Q: A flat, greasy patch ringed by positive charge sets a binder two problems at once: it has to bury oily side chains and also answer the charges at the rim. The target here is a phosphoesterase from Planctomycetota, and the binder is an 83-residue minibinder.
Target sequence: MRIGIFADTHDHLDNLRLAVERFNREQVELVLFAGDLVSTFAVPPLRKLQMPIIACFGDNEGNKVGLLAGFGLLKGKLAEAPVFWTTDDGTRFVITHMKRQLRGLTEEYDVAIFGHTHKPRIERDEAGRLLINPGETSGWTFGRPTIVLFDTTTRHAEVVDLLVPTATQPAP
Starting binder: SSSSSESIRSAAQDFMQQMRAFYKDNVVDEEDFQFYKKIFKQYIKNVANSSGSSFGSDSSSVLEELYRMFEEFIEELLRARQQ

This is the structural model for those sequences.
């Protein structure tokens, strides 16, 4: 199952549109969003996604009622972290915004998604669980707008530069 | 007016002010503006439901007024963009 992963769009509509276009072009089956969409006014571009979206809030959302209204119209899921989701193939995800929100969780998961640092990173913990930060889709902080493409079958994750669609390197 | 009605009107005003500021800093296409109308209606309805204990005719009248105001607000933003 191909999964699209992004976070930290921070009202950058042009790069949000590039992410949506890329997920559609890659024909991902599900999109996971790890928070900091920020304003309700960033919701409309998400309507063009050709697949479902599951999201959590970050730490910068100004109008959560407005964002929930927008996601309701999308038929998308948006909730406070942690958000647990199991795909049809049995892959168990947890979606948070901050890595520290994984501390003390008793629920089982195979893959954890988070953002906040704006730095793309793919690593494994001691239990062999995959930890994915897709970086910032905004590009505001580090000038590198990224997403992640993830395959649940192979457990491979690829960091994709939105401004350079062919050049993606695994994060350290 | 009731405190619920004032809260709903305040929420609508804040939404429009924030949207005007956002529009100046971002490129928003025509389809996005039409989707904002849907978001506004759902947002204001949700604010109304959380502010009141039950659905009343005064709330419905306020909502319809605010929906018309938002339609006019969108038309204003679109006209200003063409200049």
């Amino acid at each position: 199952m191909r999964i699209g992963i992004f976070a930290d769009t921070h009202d950058h509509l042009d790069n949000l549109r590039l992410a949506v276009e890329r997920f559609n072009r890659e024909q991902v089956e599900l999109v996971l969003f790890a928070g900091d969409l920020v304003s309700t006014f960033a919701v409309p571009p998400l309507r063009k996604l050709q697949m479902p979206i599951i999201a959590c809030f970050g730490d910068n959302e100004g109008n959560k009622v407005g964002l929930l209204a927008g996601f309701g119209l999308l038929k998308g899921k948006l909730a406070e972290a942690p958000v647990f989701w199991t795909t049809d193939d049995g892959t168990r995800f947890v979606i948070t915004h901050m890595k520290r929100q994984l501390r003390g969780l008793t629920e089982e998961y195979d893959v954890a998604i988070f953002g906040h640092t704006h730095k793309p990173r793919i690593e494994r913990d001691e239990a062999g669980r995959l930890l994915i930060n897709p970086g910032e889709t905004s590009g505001w902080t580090f000038g590198r707008p990224t997403i992640v493409l993830f395959d649940t079958t192979t457990r491979h994750a690829e960091v994709v530069d939105l401004l350079v669609p062919t050049a993606t390197q695994p994060a350290p | 007016s009731s405190s619920s009605s004032e809260s709903i009107r305040s929420a609508a005003q804040d939404f429009m002010q924030q949207m005007r500021a956002f529009y100046k800093d971002n490129v928003v296409d025509e389809e996005d503006f039409q989707f904002y109308k849907k978001i506004f209606k759902q947002y204001i309805k949700n604010v109304a439901n959380s502010s009141g204990s039950s659905f009343g005719s005064d709330s419905s009248s306020v909502l319809e007024e605010l929906y018309r105001m938002f339609e006019e607000f969108i038309e204003e933003l679109l006209r200003a963009r063409q200049q």
Which parts of each meet?

A: On the target, F41, V43 and P44 form one greasy stretch, and V65, L68, A69, L73 and L74 form another. R17, R47 and K48 bring positive charge, while D11 and N63 are polar spots in loops. The binder lays two helices and the loop between them across this. Its helix 1 offers F15, Q18, M19 and F22, its loop N26, V27 and D29, and its helix 2 E31, D32, F35, Y36, I39, Q42 and Y43. Everything said here about structure or binding, outcomes included, is a model's prediction; none of it has been measured in a laboratory.

Q: Start with helix 1 of the binder. M19 lies against the target's F41, and F22 reaches the target's D11, L13 and F41. Say whether M19I with F22R raises predicted binding.

A: It doesn't; the pair lowers it, so the starting design remains the best design so far. I19 still touches the target's F41. R22 forms a salt bridge with the target's D11 and meets S39, but leaves L13 and F41. The likely reason is that one new charge pair doesn't repay the lost greasy contact, though the two replacements aren't separated.

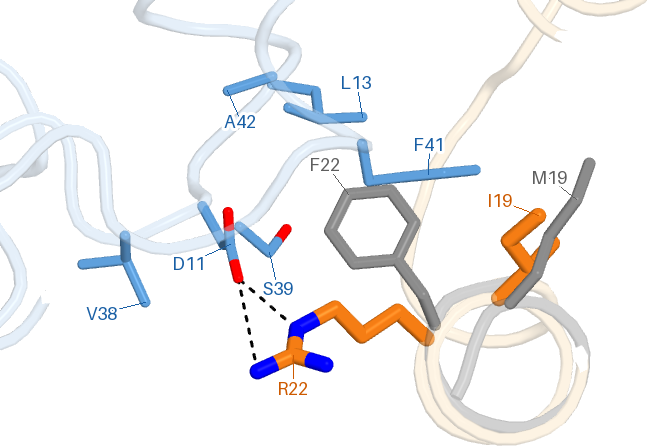
M19I and F22R near the target's D11, L13 and F41, with the old side chains in gray, the new ones in orange and the target's residues in blue. Throughout, dashed lines are the polar contacts of just the one model drawn; the text goes by what most predictions agree on, which may be fewer bonds.

Q: Next, F15G and Y43L. The binder's F15 covers the target's T40 and F41 from helix 1, and Y43, late in helix 2, sits against the target's N63, V65 and G66. What is the expected binding outcome of this design?

A: Probably much diminished binding, and neither replacement is kept. G15 has no side chain and makes no lasting contact. L43 keeps only the target's V65, and the backbone hydrogen bond from the binder's V27 to the target's R17 goes too. Losing two aromatic rings from a greasy surface probably accounts for much of this, but the split between them is unknown.

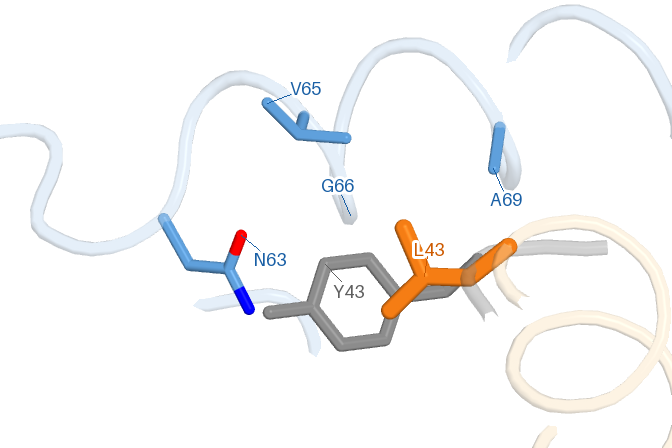
Y43L beside the target's N63, V65, G66 and A69.

Q: quick q: does D29P with N46H make the binder bind the target better? D29, in the loop, has a salt bridge with the target's R47, and N46, near the end of helix 2, only grazes the target's V65 and A69.

A: No, predicted binding stays about the same, and the best design so far is unchanged. P29 gives up the salt bridge and rests on the target's R17, while H46 settles on V65. The binder's V27 also loses its backbone hydrogen bond to R17. A salt bridge at a water-exposed rim often adds little, which may be why its loss costs so little here, unless H46 is making up for it.

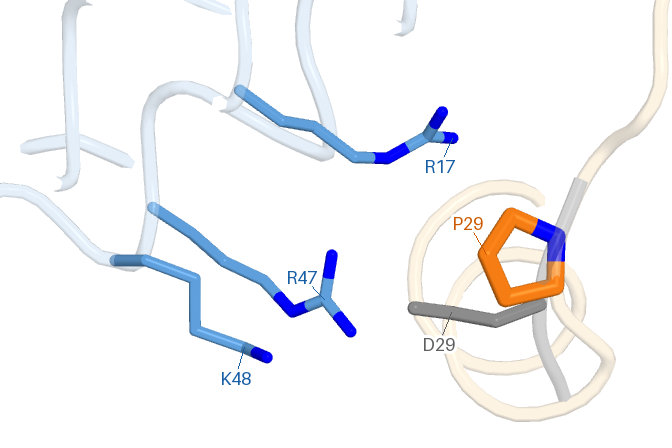
D29P near the target's R17, R47 and K48.

Q: Now D32N and F35Y, both in helix 2. D32 has salt bridges with the target's R17 and R47 and touches P44. F35 is buried against the target's P44, R47, L73 and L74. Say whether the pair raises predicted binding.

A: It doesn't; it lowers it, and D32 and F35 stay. N32 still touches P44 and has a hydrogen bond to R47, but it carries no charge to pair with either arginine. Y35 loses the target's L74. The missing negative charge is a likely part of the cost, and the hydroxyl that tyrosine adds in a greasy spot may be another.

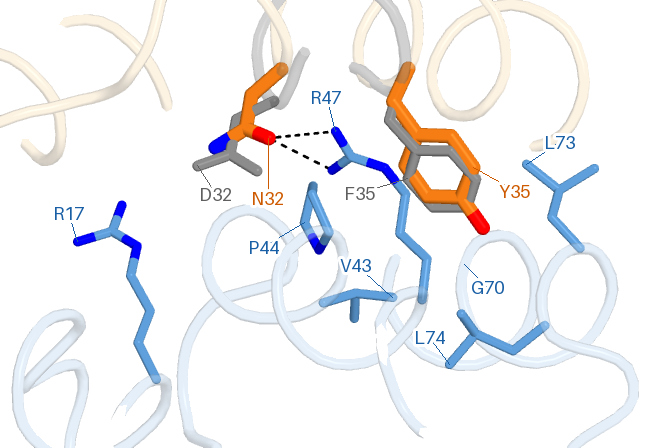
D32N and F35Y among the target's R17, P44, R47, L73 and L74.

Q: Three at once: F15W, F22L and K38W. F15 and F22 are the helix 1 phenylalanines on the target's F41, with F22 also on D11 and L13. K38, in helix 2, just brushes the target's L73. What is the expected binding outcome?

A: Probably much diminished binding, so all three are dropped. The model doesn't settle on a reliable placement for this design, so there are no new contacts to describe. Two of the replacements disturb the phenylalanines facing F41, which may matter, but nothing here isolates a cause.

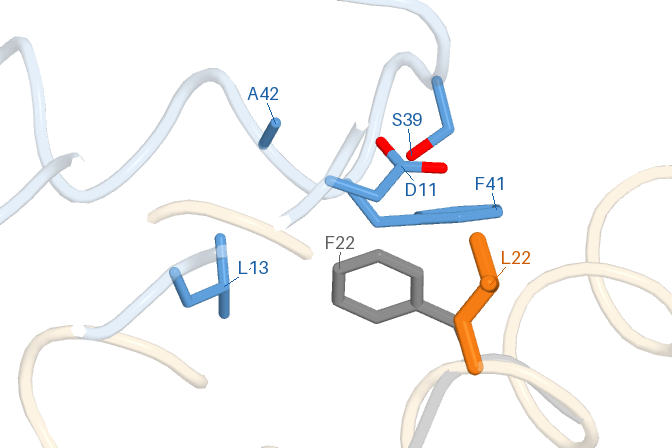
F22L laid onto the earlier design's pose, near the target's D11, L13, S39 and F41.

Q: quick q: does E31Y with F35Y and Y43A make the binder bind the target better? E31 opens helix 2 with salt bridges to the target's R47 and K48. F35 and Y43 are the aromatics already described.

A: No, it binds worse by prediction, and the best design so far stands. Y31 loses both salt bridges and only skims R47. Y35 keeps the target's P44 and R47 but leaves L73 and L74, and A43 is too short for more than light contact. Charge and greasy cover shrink together, a plausible reason for the drop, though not one that ranks the three replacements.

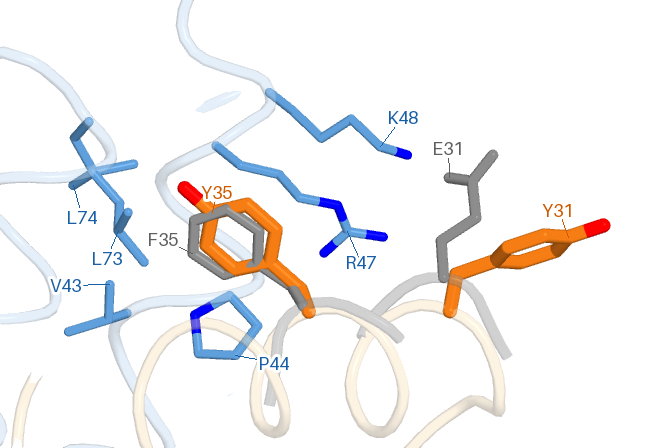
E31Y and F35Y near the target's P44, R47, K48, L73 and L74.

Q: Next, N26A, D32Q and F35S. N26, in the loop, touches the target's L13; D32 pairs with the target's R17 and R47; F35 fills the space by P44, L73 and L74. Say whether this design raises predicted binding.

A: It doesn't; it lowers it by a large margin, and none of the three is kept. The placement is again unreliable, so no new contacts can be read. Q32 has no charge, and S35 is small and polar where a large greasy ring had been. Both changes plausibly hurt, but their shares can't be told apart.

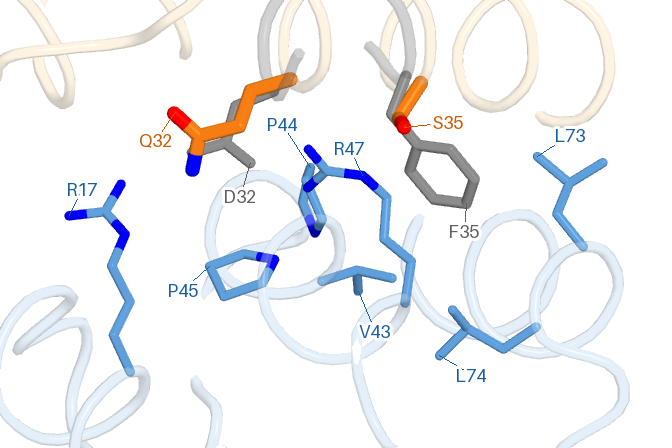
D32Q and F35S laid onto the earlier design's pose, near the target's R17, P44, R47, L73 and L74.

Q: What is the expected binding outcome of N26V, F35W and Y43H? The old residues touch the target's L13 (N26), its P44, R47, L73 and L74 (F35), and its N63, V65 and G66 (Y43).

A: Probably much diminished binding, so the best design so far doesn't change. Yet the contacts look nearly intact: V26 still meets L13, W35 keeps all four of its partners, and H43 loses only N63. The contacts don't explain so large a drop.

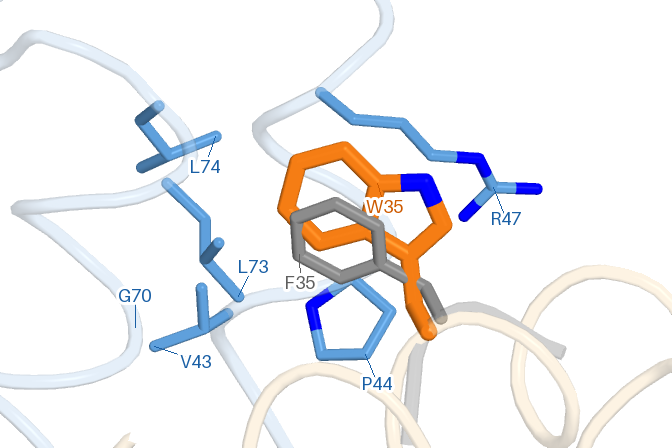
F35W among the target's P44, R47, G70, L73 and L74.

Q: quick q: does M19V with F22M and N26V make the binder bind the target better? M19 sits on the target's F41, F22 on D11, L13 and F41, and N26 on L13.

A: No, it is predicted to bind worse, and all three old residues stay. V19 and V26 keep their contacts. M22 holds F41 and gains the target's S39, but gives up D11 and L13, and the binder's F15 and Q18 lose F41. Methionine is greasy but has no flat ring, so it may cover this spot less well than phenylalanine.

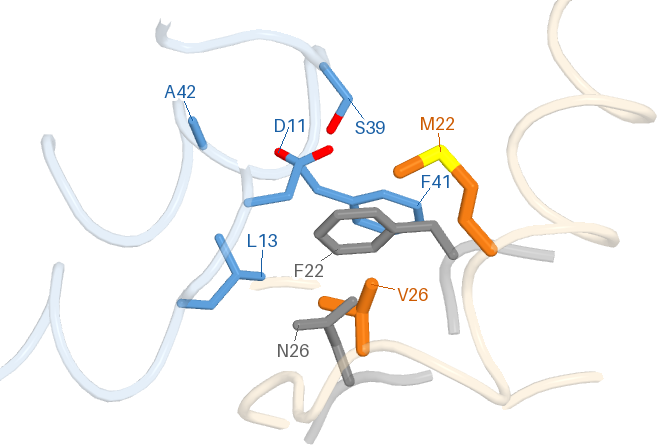
F22M and N26V near the target's D11, L13, S39 and F41.

Q: Now D32E and Q42E in helix 2. D32 has its salt bridges with the target's R17 and R47 and its contact with P44, while Q42 touches the target's A69. Say whether the pair raises predicted binding.

A: It does, plainly, and both replacements carry forward in a new best design so far. E32 keeps every contact D32 had, and E42 adds the target's L73 to A69. Glutamate holds the negative charge on a longer side chain, which may suit the two arginines. How much E42 contributes is unknown.

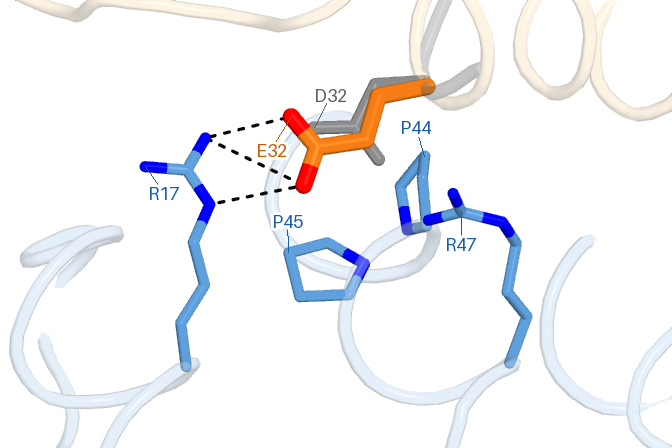
D32E near the target's R17, P44 and R47.

Q: On that design, Y36W, N46L and I74V. Y36 has a side-chain hydrogen bond to the backbone of the target's F41 and lies on F41 and P44. N46 only grazes V65 and A69, and I74, in helix 3, doesn't touch the target. What is the expected binding outcome?

A: Probably improved binding, again by a plain step, and all three carry forward. W36 keeps the hydrogen bond and both contacts with a larger aromatic surface. L46 now sits firmly on the target's V65, L68 and A69, and V74 still touches nothing. Extra greasy cover from L46 is a likely reason, but W36 may share in it.

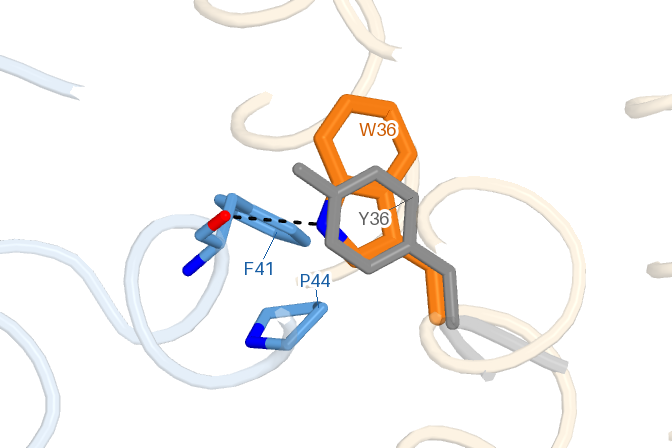
Y36W against the target's F41 and P44.

Q: quick q: does N26H with Y43F make the binder bind the target better? N26 touches the target's L13, and Y43 still sits on N63, V65 and G66.

A: No, predicted binding stays about the same, and the best design so far is kept. H26 adds a side-chain hydrogen bond to the backbone of the target's D11 and holds L13. F43 keeps V65 and G66 but loses N63. The tyrosine's hydroxyl may therefore matter less than its ring, unless H26 hides a small loss.

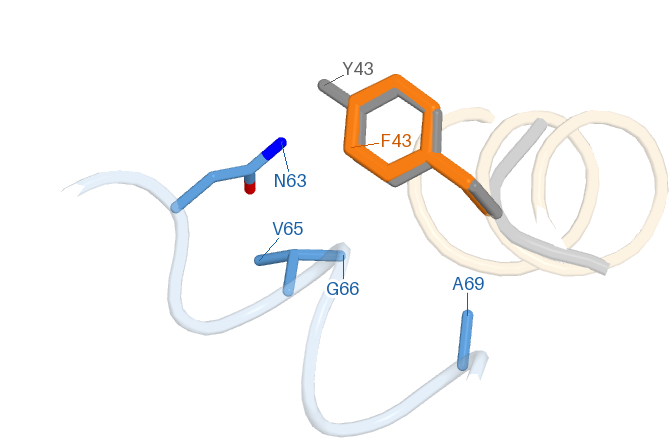
Y43F beside the target's N63, V65, G66 and A69.

Q: Back to the loop, with V28P and D29T. In the current best design V28 grazes the target's L13 and R17, and D29 makes only light contact with R47. Say whether this design raises predicted binding.

A: It doesn't; it lowers it by a large margin, and V28 and D29 stay. P28 still grazes R17, and T29 lightly touches R17 and R47. The binder's F35 loses L74, and its Y43 loses N63. Those changes look too small to explain the result. Proline stiffens a backbone, so a disturbed loop is possible, but the contacts don't show it.

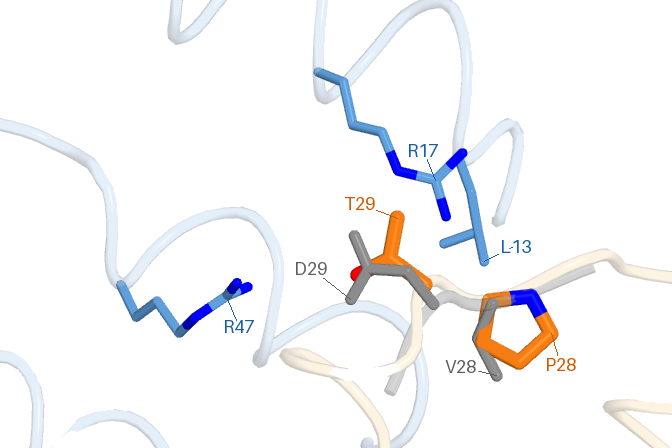
V28P and D29T near the target's L13, R17 and R47.

Q: What is the expected binding outcome of V27P, E32D and E42Q? V27 has the loop's backbone hydrogen bond to the target's R17, E32 now has a salt bridge with R17 and touches P44, and E42 lies on A69 and L73.

A: Probably diminished binding, so the glutamates and V27 remain. P27 makes no lasting contact, and its hydrogen bond is gone. D32 pairs with the target's R47 instead of R17, and Q42 loses L73. The shorter aspartate may be less able to serve R17, but with three replacements together that stays a guess.

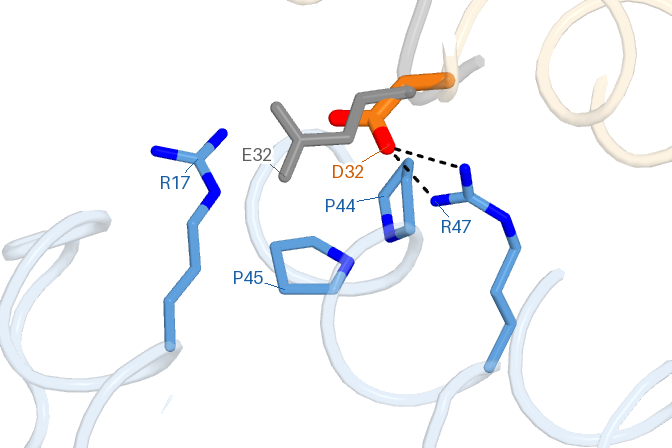
E32D near the target's R17, P44 and R47.

Q: quick q: does F22L with E32L and V47P make the binder bind the target better? F22 touches the target's D11, L13, S39 and F41, E32 pairs with R17 and touches P44, and V47, in helix 2, grazes V65.

A: No, it is predicted to bind far worse, and none of the three is kept. No dependable placement comes out, so new contacts can't be given. L32 removes a negative charge that faces an arginine, and proline often disrupts a helix; either could contribute.

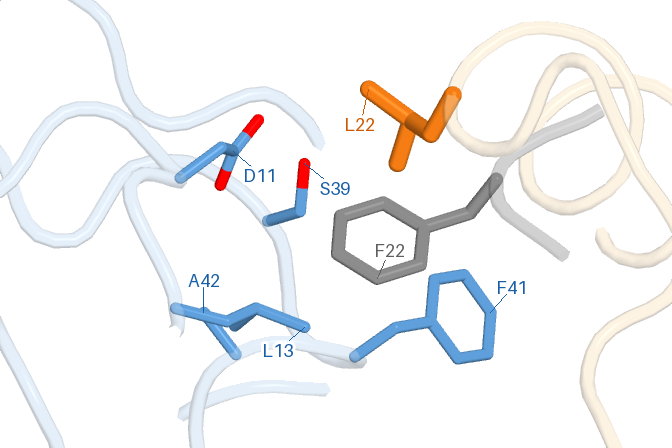
F22L laid onto the earlier design's pose, near the target's D11, L13, S39 and F41.

Q: Which design is best overall, then?

A: The one carrying D32E, Q42E, Y36W, N46L and I74V, predicted to bind far better than the start.
Final binder: SSSSSESIRSAAQDFMQQMRAFYKDNVVDEEEFQFWKKIFKEYIKLVANSSGSSFGSDSSSVLEELYRMFEEFVEELLRARQQ

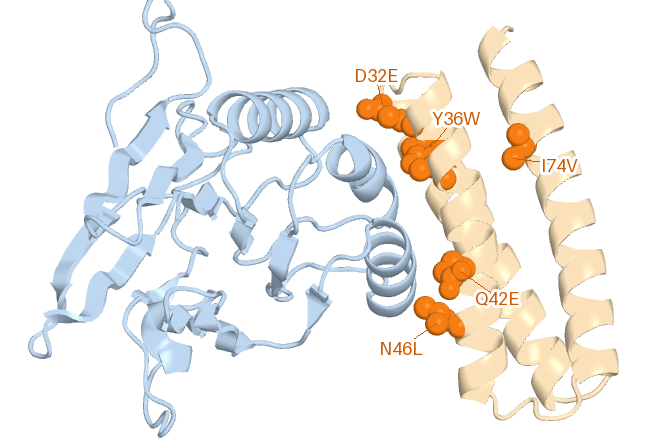
The whole final complex, with the target in pale blue, the binder in pale orange and the side chains that differ from the start as orange spheres.

Q: What does this target want from a binder?

A: The predictions favor large greasy side chains over its greasy patches. On the binder, F22 should stay phenylalanine: arginine, methionine and leucine all appear only in designs that fare worse. The same holds for F35, where tyrosine, serine and tryptophan all come with losses. F15 also looks worth keeping. Position 43 seems to want an aromatic ring, with tyrosine or phenylalanine predicted about equal, but histidine sits in a much poorer design. Tryptophan at 36 and leucine at 46 arrive together in a better design, so their separate worth is open.

Position 32 faces the target's arginines and favors negative charge. Glutamate looks best, and the designs with asparagine, glutamine or leucine there all do worse. E31, facing R47 and K48, is best left alone on the one design that changes it. In the loop, D29 tolerates proline in one design, but the designs with proline at 27 or 28 lose binding, so proline there is a risk. Most of these replacements were tried in company, so each lesson is a lean, not a proof.